# A minibinder for ACP phosphodiesterase

The target is ACP phosphodiesterase from a Gammaproteobacteria bacterium: MNYLAHAFLGFDDAEWVAGQLAGDFVKGRNLSAYPHAIRQGIRMHRQLDAWADSHPIFRRSCQRLSPERRRVAGILVDLAYDHCLACQWSHYCHTDLLGYADFVYQTLAMHAPNLPPTMQTFIQRSAEIRLLERYQHPSALARAIDVIDARMSKRGLFAGALDDVMQNLPALSHDFAEFFPHAIRHMAGLAPQPGSVRIYGDHNAVLPKTEVFLR

The starting design is a 91-residue minibinder: MEPETEEEALEEIRRYAENLDENPLELRGAFKHLANVLDDVSAEEFVERVREAVGGPNEDLDEMAEIRASLPTIFEPEVDEEALEAHLRRR

Modelled complex:
């Protein structure tokens, strides 16, 4: 999963959302430089990544892509799942995607002094281009793939990748709809205060019980 | 459990690298674990650490390591769309 899904799985805590998004920019075990709740968000990012990569549905999604792309399947499914989340947004959040994205941009701007130096350009530019809302458009996937490929030493690693994702998009969208409720429940169960975790914009919502209790 | 040291993370990579095309998601996870314990290094240094741990160059493994080492900072919205297109045309 990528930026939109990680942000959403910070729930209604702005510092958890900031930490979730910082997770790709932060290296090393020692998180003591970060405020407590941002540090929790970085740990939540790492826990989600580890859990998702091993999840049967995520692995099934990766296997839908052509075998010649097996080495990049995980990153392609990450991008595809953010696209699916953006397209299915009203199923998961009462606040529309525009209003949610404004919350995220404002959160990152507010907490920028406490976020990694390597993240500062991302904070500014993501708000300027409205990055999170763009995920609802296939052109955002195309651009994301092209940017990644342009940074590789060897060209053509992502040849045919967009077409492969788009051809499988109905199946990937079904996988995401099956997968994401499990991700919400899992992350809610791992949150530091699992009994009080809320989806953004839903003041009275109580997230599903822990995985053990729900099963 | 998740590795606590660079050496433990590199051992995880060695384990999955033997069959990298059968273990792409496990290897992806192992690279994330290395990034979580390794001091901030360039993408080139990250690949070199992996290369040393597995006993020398492996083009396919180096490729996957480079992807991981670059990704946390690759999707930067600052890239000019026109400049990106020109860059891709030259390659």
């Amino acid at each position: 999963m990528n930026y939109l899904a990680h942000a959403f799985l910070g729930f209604d805590d702005a510092e958890w959302v900031a930490g979730q998004l910082a997770g790709d920019f932060v290296k090393g075990r020692n998180l003591s430089a970060y405020p407590h709740a941002i540090r929790q968000g970085i740990r939540m990012h790492r826990q989600l990544d580890a859990w998702a990569d091993s999840h049967p549905i995520f692995r099934r999604s990766c296997q839908r892509l052509s075998p010649e792309r097996r080495r990049v399947a995980g990153i392609l499914v990450d991008l595809a799942y953010d696209h699916c989340l953006a397209c299915q947004w009203s199923h998961y959040c009462h606040t529309d995607l525009l209003g949610y994205a404004d919350f995220v941009y404002q959160t990152l701007a507010m907490h920028a002094p406490n976020l990694p130096p390597t993240m500062q350009t991302f904070i500014q530019r993501s708000a300027e281009i409205r990055l999170l809302e763009r995920y609802q458009h296939p052109s955002a996937l195309a651009r994301a793939i092209d940017v990644i490929d342009a940074r590789m030493s060897k060209r053509g690693l992502f040849a045919g990748a967009l077409d492969d994702v788009m051809q499988n998009l109905p199946a990937l969208s079904h996988d995401f709809a099956e997968f994401f409720p499990h991700a919400i429940r899992h992350m809610a169960g791992l949150a530091p205060q699992p009994g009080s975790v809320r989806i953004y914009g839903d003041h009275n919502a109580v997230l599903p019980k822990t995985e053990v209790f729900l099963r | 459990m998740e590795p606590e040291t660079e050496e433990e993370a590199l051992e995880e990579i060695r384990r999955y690298a033997e069959n990298l095309d059968e273990n792409p998601l496990e290897l992806r996870g192992a690279f994330k674990h290395l990034a979580n314990v390794l001091d901030d290094v360039s993408a080139e240094e990250f690949v070199e650490r992996v290369r040393e741990a597995v006993g020398g160059p492996n083009e396919d493994l180096d490729e996957m390591a480079e992807i991981r080492a670059s990704l946390p900072t690759i999707f930067e919205p600052e890239v000019d769309e026109e400049a990106l297109e020109a860059h891709l045309r030259r390659r």

The site is largely helical. It includes the target's acidic D49, D53 and D78, basic R59, R70, R71 and R151, and nonpolar F25, F58, M152 and L157. The binder meets it mainly through its second and fourth helices. Nothing here is measured: all structures and binding outcomes are computed. Each variant is built on, and compared with, the best design so far, called the working design.

## The flanks of the interface

What follows from V to A at position 37, E to Q at 81 and R to F at 91? Predicted binding is about level, and the starting design stays. The binder shifts, its Q81 hydrogen-bonding to target S139 and its F91 meeting target D163, M166 and Q167. Lost contacts with target R29, R125 and D146 may offset these gains.

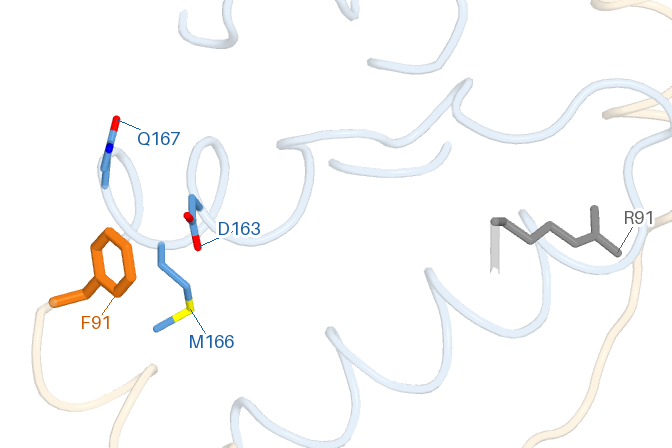
R to F at position 91 near target D163, M166 and Q167, with the old side chain gray, the new one orange and target residues blue. Dashes in these pictures mark polar contacts in a single prediction; the text goes by what most predictions agree on, which may be fewer bonds.

How does the binder respond to P to Y at position 24, G to R at 29 and N to D at 58? It is more likely to bind, by the model, and this becomes the working design. Binder Y24 keeps proline's contact with target R70 and adds C62, while binder R29 reaches target A50. Position 58 makes no lasting contact. The larger side chains plausibly cover more surface, though no mutation is tested separately.

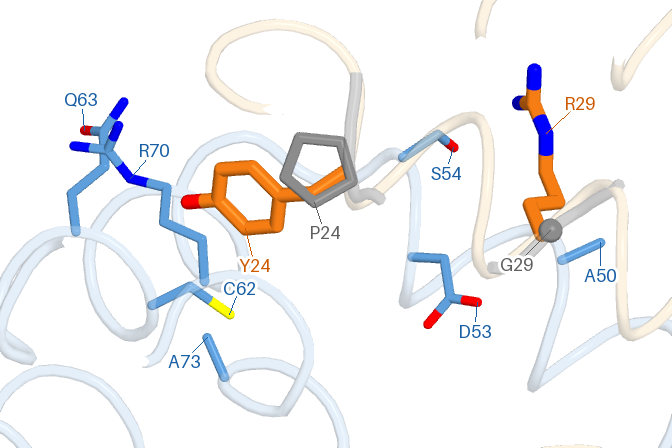
P to Y at position 24 and G to R at 29, with target A50, D53, C62 and R70.

## The fourth helix and nearby loops

What about E to D at position 22, D to E at 60 and P to V at 72? The variant scores below the working design and is dropped. The acidic swaps change little, but valine gives up proline's contacts with target D24 and F25, and binder E66 loses target M152 and S153. Poorer seating of the fourth helix may be responsible.

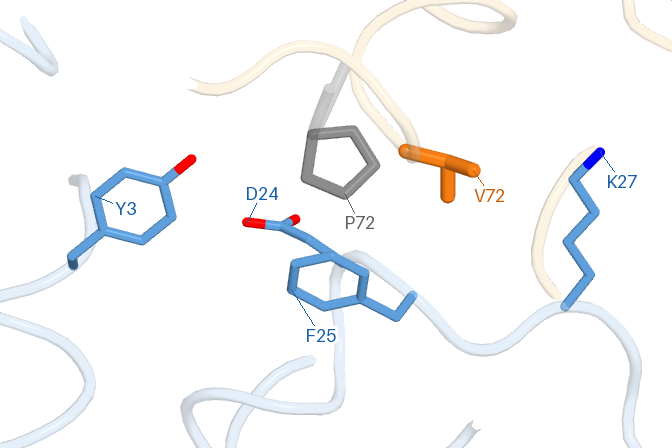
P to V at position 72, with target Y3, D24, F25 and K27.

Where do E to T at position 63 and R to E at 68 lead? The pair is expected to enhance affinity and is carried forward. Binder T63 still touches target L157, but the salt bridges from position 63 to target R71 and from 68 to target D24 disappear. The contacts do not explain the gain.

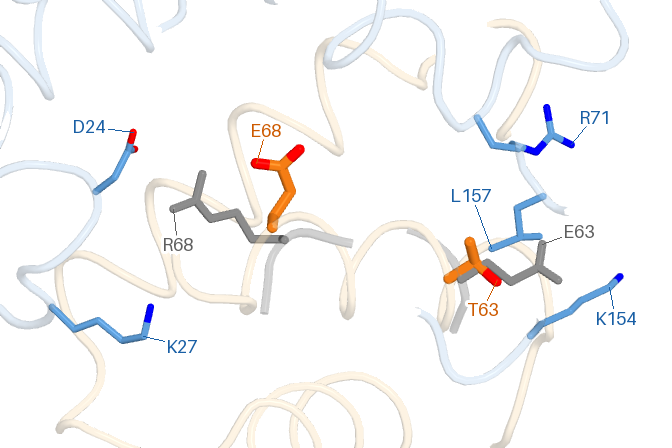
E to T at position 63 and R to E at 68, with target D24, R71 and L157.

What do I to V at position 74 and E to D at 85 do? The variant scores alongside the working design, which stays. Binder V74 settles against target F122, R125 and I129, and binder D85 pairs with target R134. Meanwhile binder R28 loses its hydrogen bond to the backbone of target G74, so gains and losses may cancel.

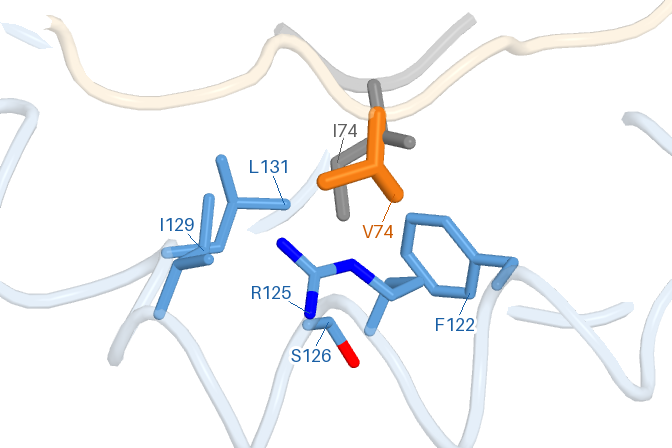
I to V at position 74, with target F122, R125 and I129.

How does S to D at position 70 fare? It is computed to be strongly unfavorable and is discarded. Serine lies at the edge of target R151; aspartate only brushes target R71 and I75. The binder moves, breaking the salt bridge from its E59 to target K154. A carboxylate near nonpolar surface, with no firm partner, may be costly to strip of water.

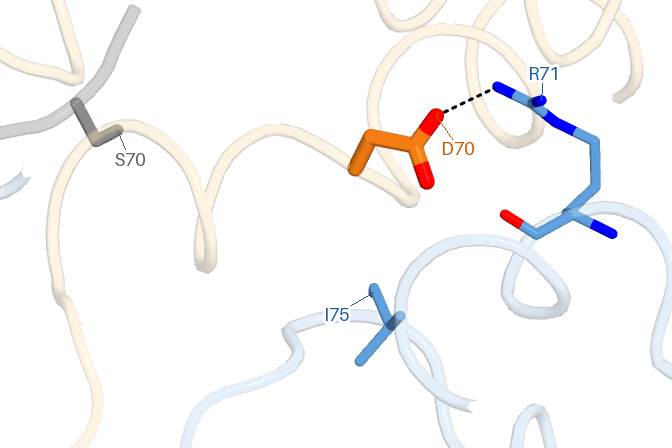
S to D at position 70, with target R71 and I75.

## The second helix and the periphery

What is the effect of L to M at position 38? Predicted affinity hardly moves, so leucine stays. Both side chains only graze target K27 and G28 from a binder loop, which probably leaves little to gain or lose.

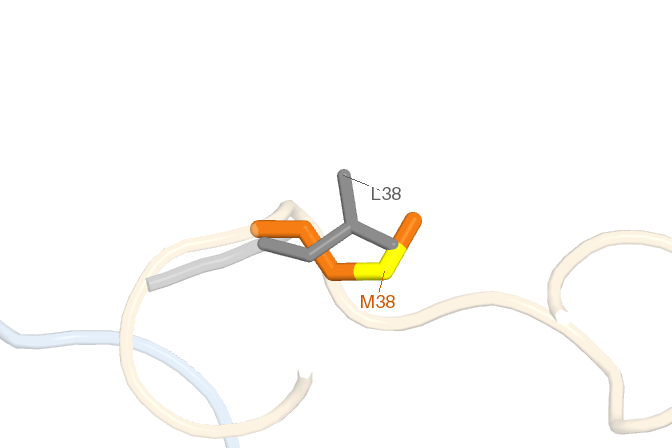
L to M at position 38, with no target residue close enough to draw.

And L to D at position 20? The variant is about as likely to bind, by the model, and is not kept. A nonpolar contact with target R71 becomes a salt bridge. Either seems acceptable, since arginine offers both an aliphatic stem and a charged tip.

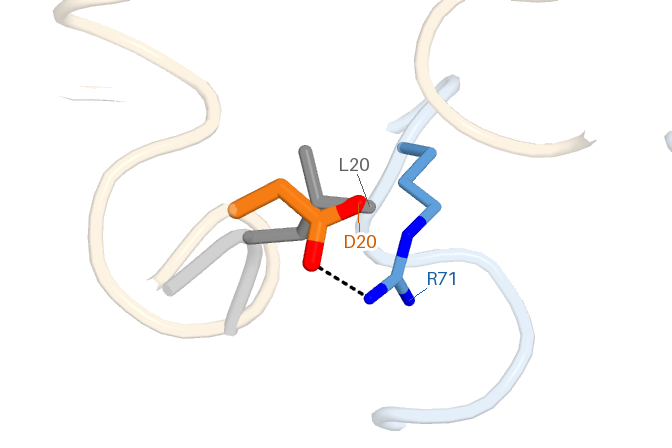
L to D at position 20, with target R71.

What comes of L to A at position 25, N to Y at 36 and S to T at 70? Together they are expected to reduce affinity sharply and are rejected. The model cannot place this binder reliably, so only the old contacts offer clues. Binder L25 rests against target F58, R59 and C62, which alanine is probably too short to cover. Binder N36 hydrogen-bonds to target R46, where tyrosine may not fit. Any of the three mutations could contribute.

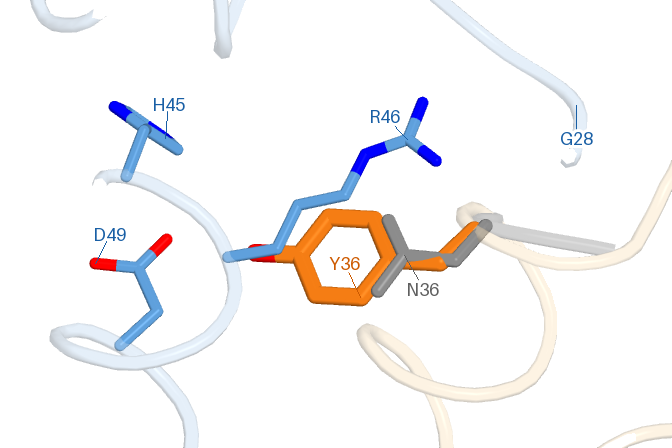
N to Y at position 36, with target G28, H45, R46 and D49.

What does E to D at position 85 do alone? Computed binding is essentially unchanged, as is the working design. Neither side chain holds a target contact here, so the earlier salt bridge to target R134 appears to depend on context.

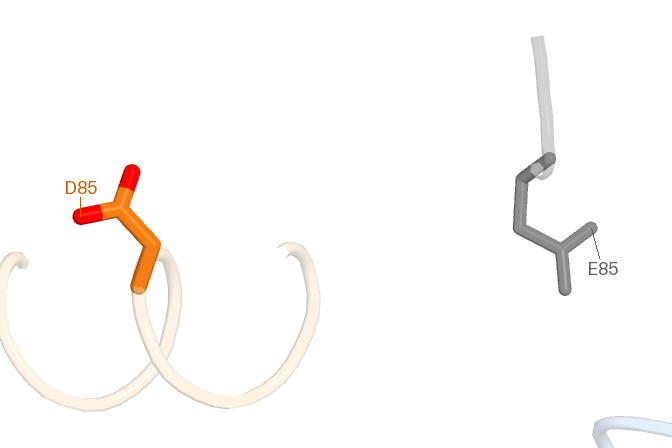
E to D at position 85, with no target residue close enough to draw.

What happens with R to H at position 28 and P to V at 72? The variant scores far below the working design and is dropped. Binder R28 bridges target D53 and D78 and hydrogen-bonds to the backbone of target G74. Histidine, shorter and mostly neutral, keeps none of these bonds. The binder shifts, and its V72 meets target I148 and R151. Losing arginine is a plausible cause, but V72 also appears in an earlier unfavorable variant.

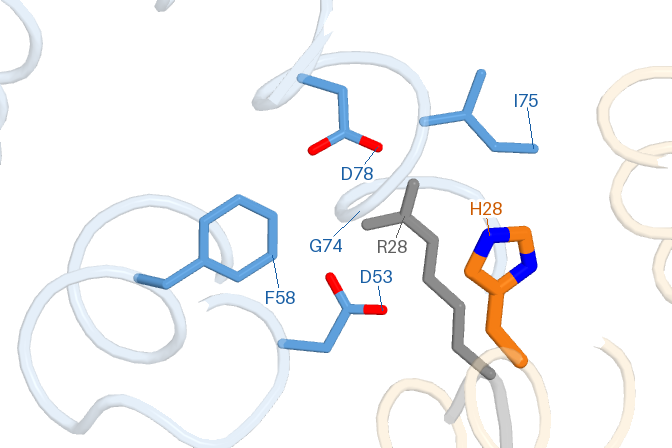
R to H at position 28, with target D53, G74, I75 and D78.

How do Y to F at position 24 and L to F at 25 compare? They make the binder less likely to bind, by the model, and are not kept. Binder F24 trades target C62 for R71, binder F25 trades target F58 for Q63, and binder R28 loses its bond to target G74. The adjacent rings may fit this surface less closely than tyrosine and leucine.

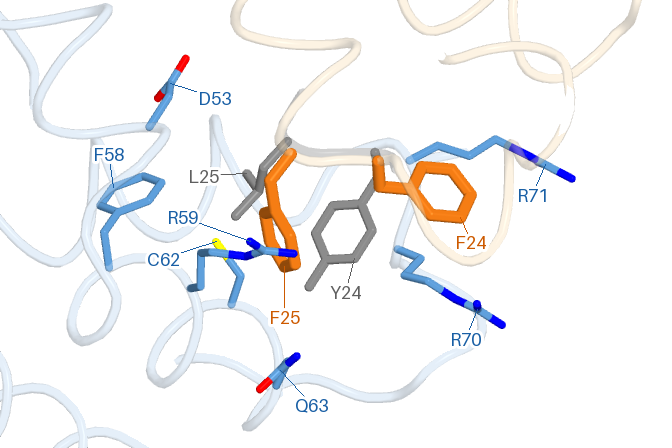
Y to F at position 24 and L to F at 25, with target F58, C62, Q63, R70 and R71.

## Along the fourth helix and across to the second

What does P to F at position 77 bring? It is computed to be favorable and joins the working design. Proline touches target I129; phenylalanine instead lies against target R151, with its backbone hydrogen-bonded to target R143. The binder repositions, and its E66 gains a salt bridge to target R151. The benefit may come from both the ring's contact and release of proline's backbone constraint.

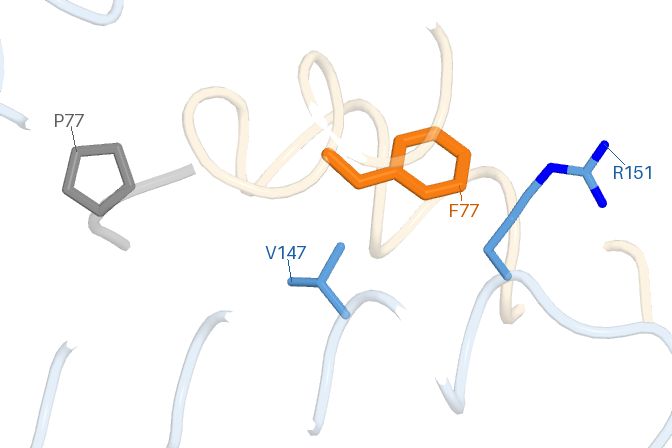
P to F at position 77, with target V147 and R151.

What about I to V at position 67? The two score about equally, and isoleucine stays. Valine keeps target M152 and exchanges target V72 for I75, suggesting that this nonpolar patch tolerates a smaller branched residue.

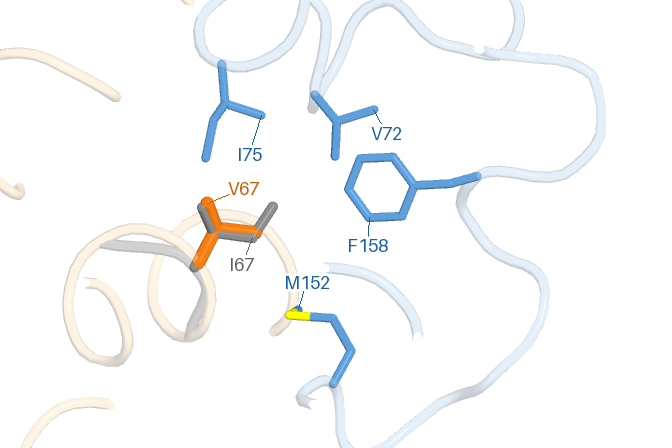
I to V at position 67, with target V72, I75 and M152.

How does E to L at position 76 turn out? No clear change in affinity is expected, so glutamate remains. Both residues touch target T121, a contact that apparently needs no charge.

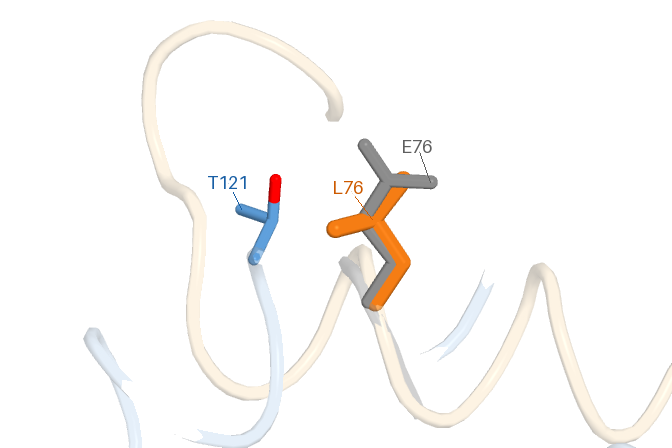
E to L at position 76, with target T121.

What results from D to E at position 21, A to P at 69 and E to P at 78? The variant is much less likely to bind, by the model, and is discarded. Binder E21 pairs with target R70 as well as R71. However, binder P78 loses glutamate's hydrogen bonds to target Y3 and Y135 and its contacts with L131 and A144. Both prolines could also distort the fourth helix, so the cause is not isolated.

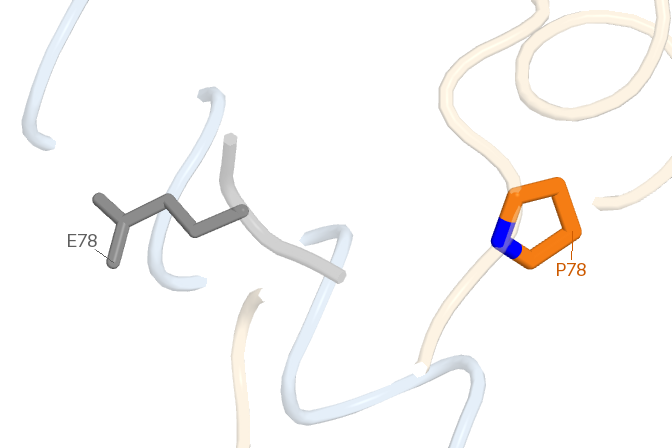
E to P at position 78, with no target residue close enough to draw.

What of D to E at position 21, T to E at 63 and L to I at 88? A large reduction in affinity is expected, and the working design stands. Binder E63 gains salt bridges to target R71 and K154, but binder E21 forms none, binder E59 loses contact with K154, and binder E66 loses its bridge to target R151. Binder I88 makes no lasting contact. The new charge pairs may simply displace existing ones.

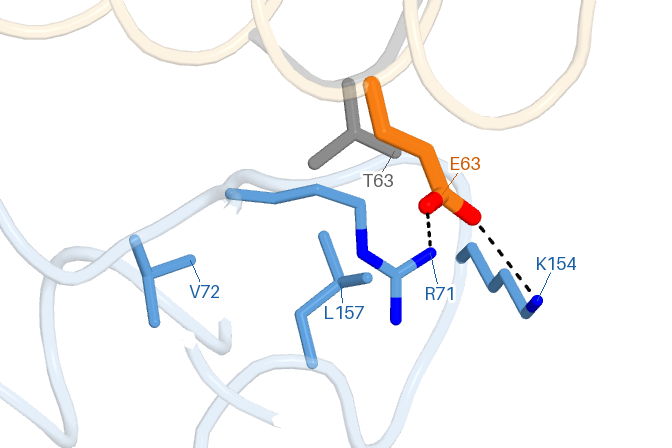
T to E at position 63, with target R71, K154 and L157.

How do V to K at position 37 and I to L at 67 fare? The pair is computed to be unfavorable and is not kept. Binder L67 retains target V72 and M152 and adds I75, while binder K37 largely withdraws from target R29. Charge repulsion is possible, given that alanine at 37 is tolerated in an earlier variant, but leucine may contribute too.

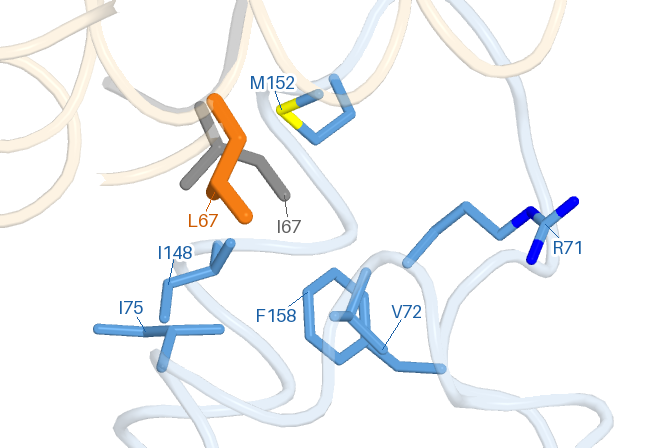
I to L at position 67, with target V72, I75 and M152.

## What the target asks of a binder

The best design carries Y24, R29, D58, T63, E68 and F77. It scores far above the start, with a confidently predicted interface: MEPETEEEALEEIRRYAENLDENYLELRRAFKHLANVLDDVSAEEFVERVREAVGGPDEDLDTMAEIEASLPTIFEFEVDEEALEAHLRRR

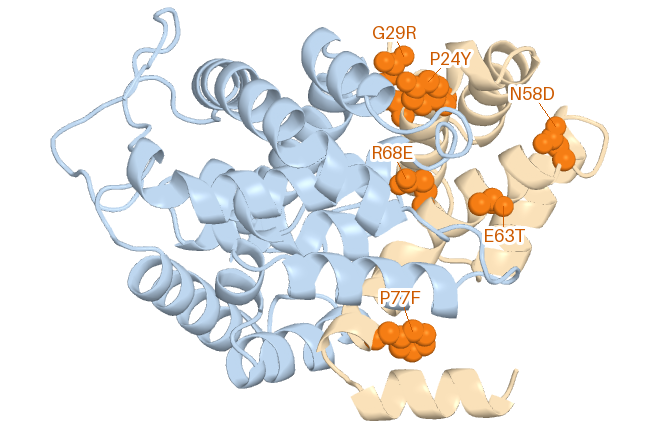
The final complex, with the target pale blue, the binder pale orange and side chains that differ from the start as orange spheres.

On the binder's second helix, the predictions favor Y24 and L25 against the surface around target C62, R28 reaching target D53 and D78, and N36 bonding to target R46. Binder K32, never varied, adds salt bridges to target D49 and D53, and binder D21 pairs with target R71.

On the fourth helix, they favor T63 by target L157, a branched nonpolar residue at 67 by target M152, and P72 by target F25. Binder S70 and F77 meet target R151, and binder E78 bonds to target Y3 and Y135. Positions 20, 38, 76 and 85 accept the substitutions tried.

The predictions argue against aspartate at 70. Less certainly, since these mutations come in groups, they disfavor histidine at 28, valine at 72, glutamate at 21, lysine at 37 and new prolines in the fourth helix. They give no reason to add salt bridges at the expense of the contacts that already seat the two helices.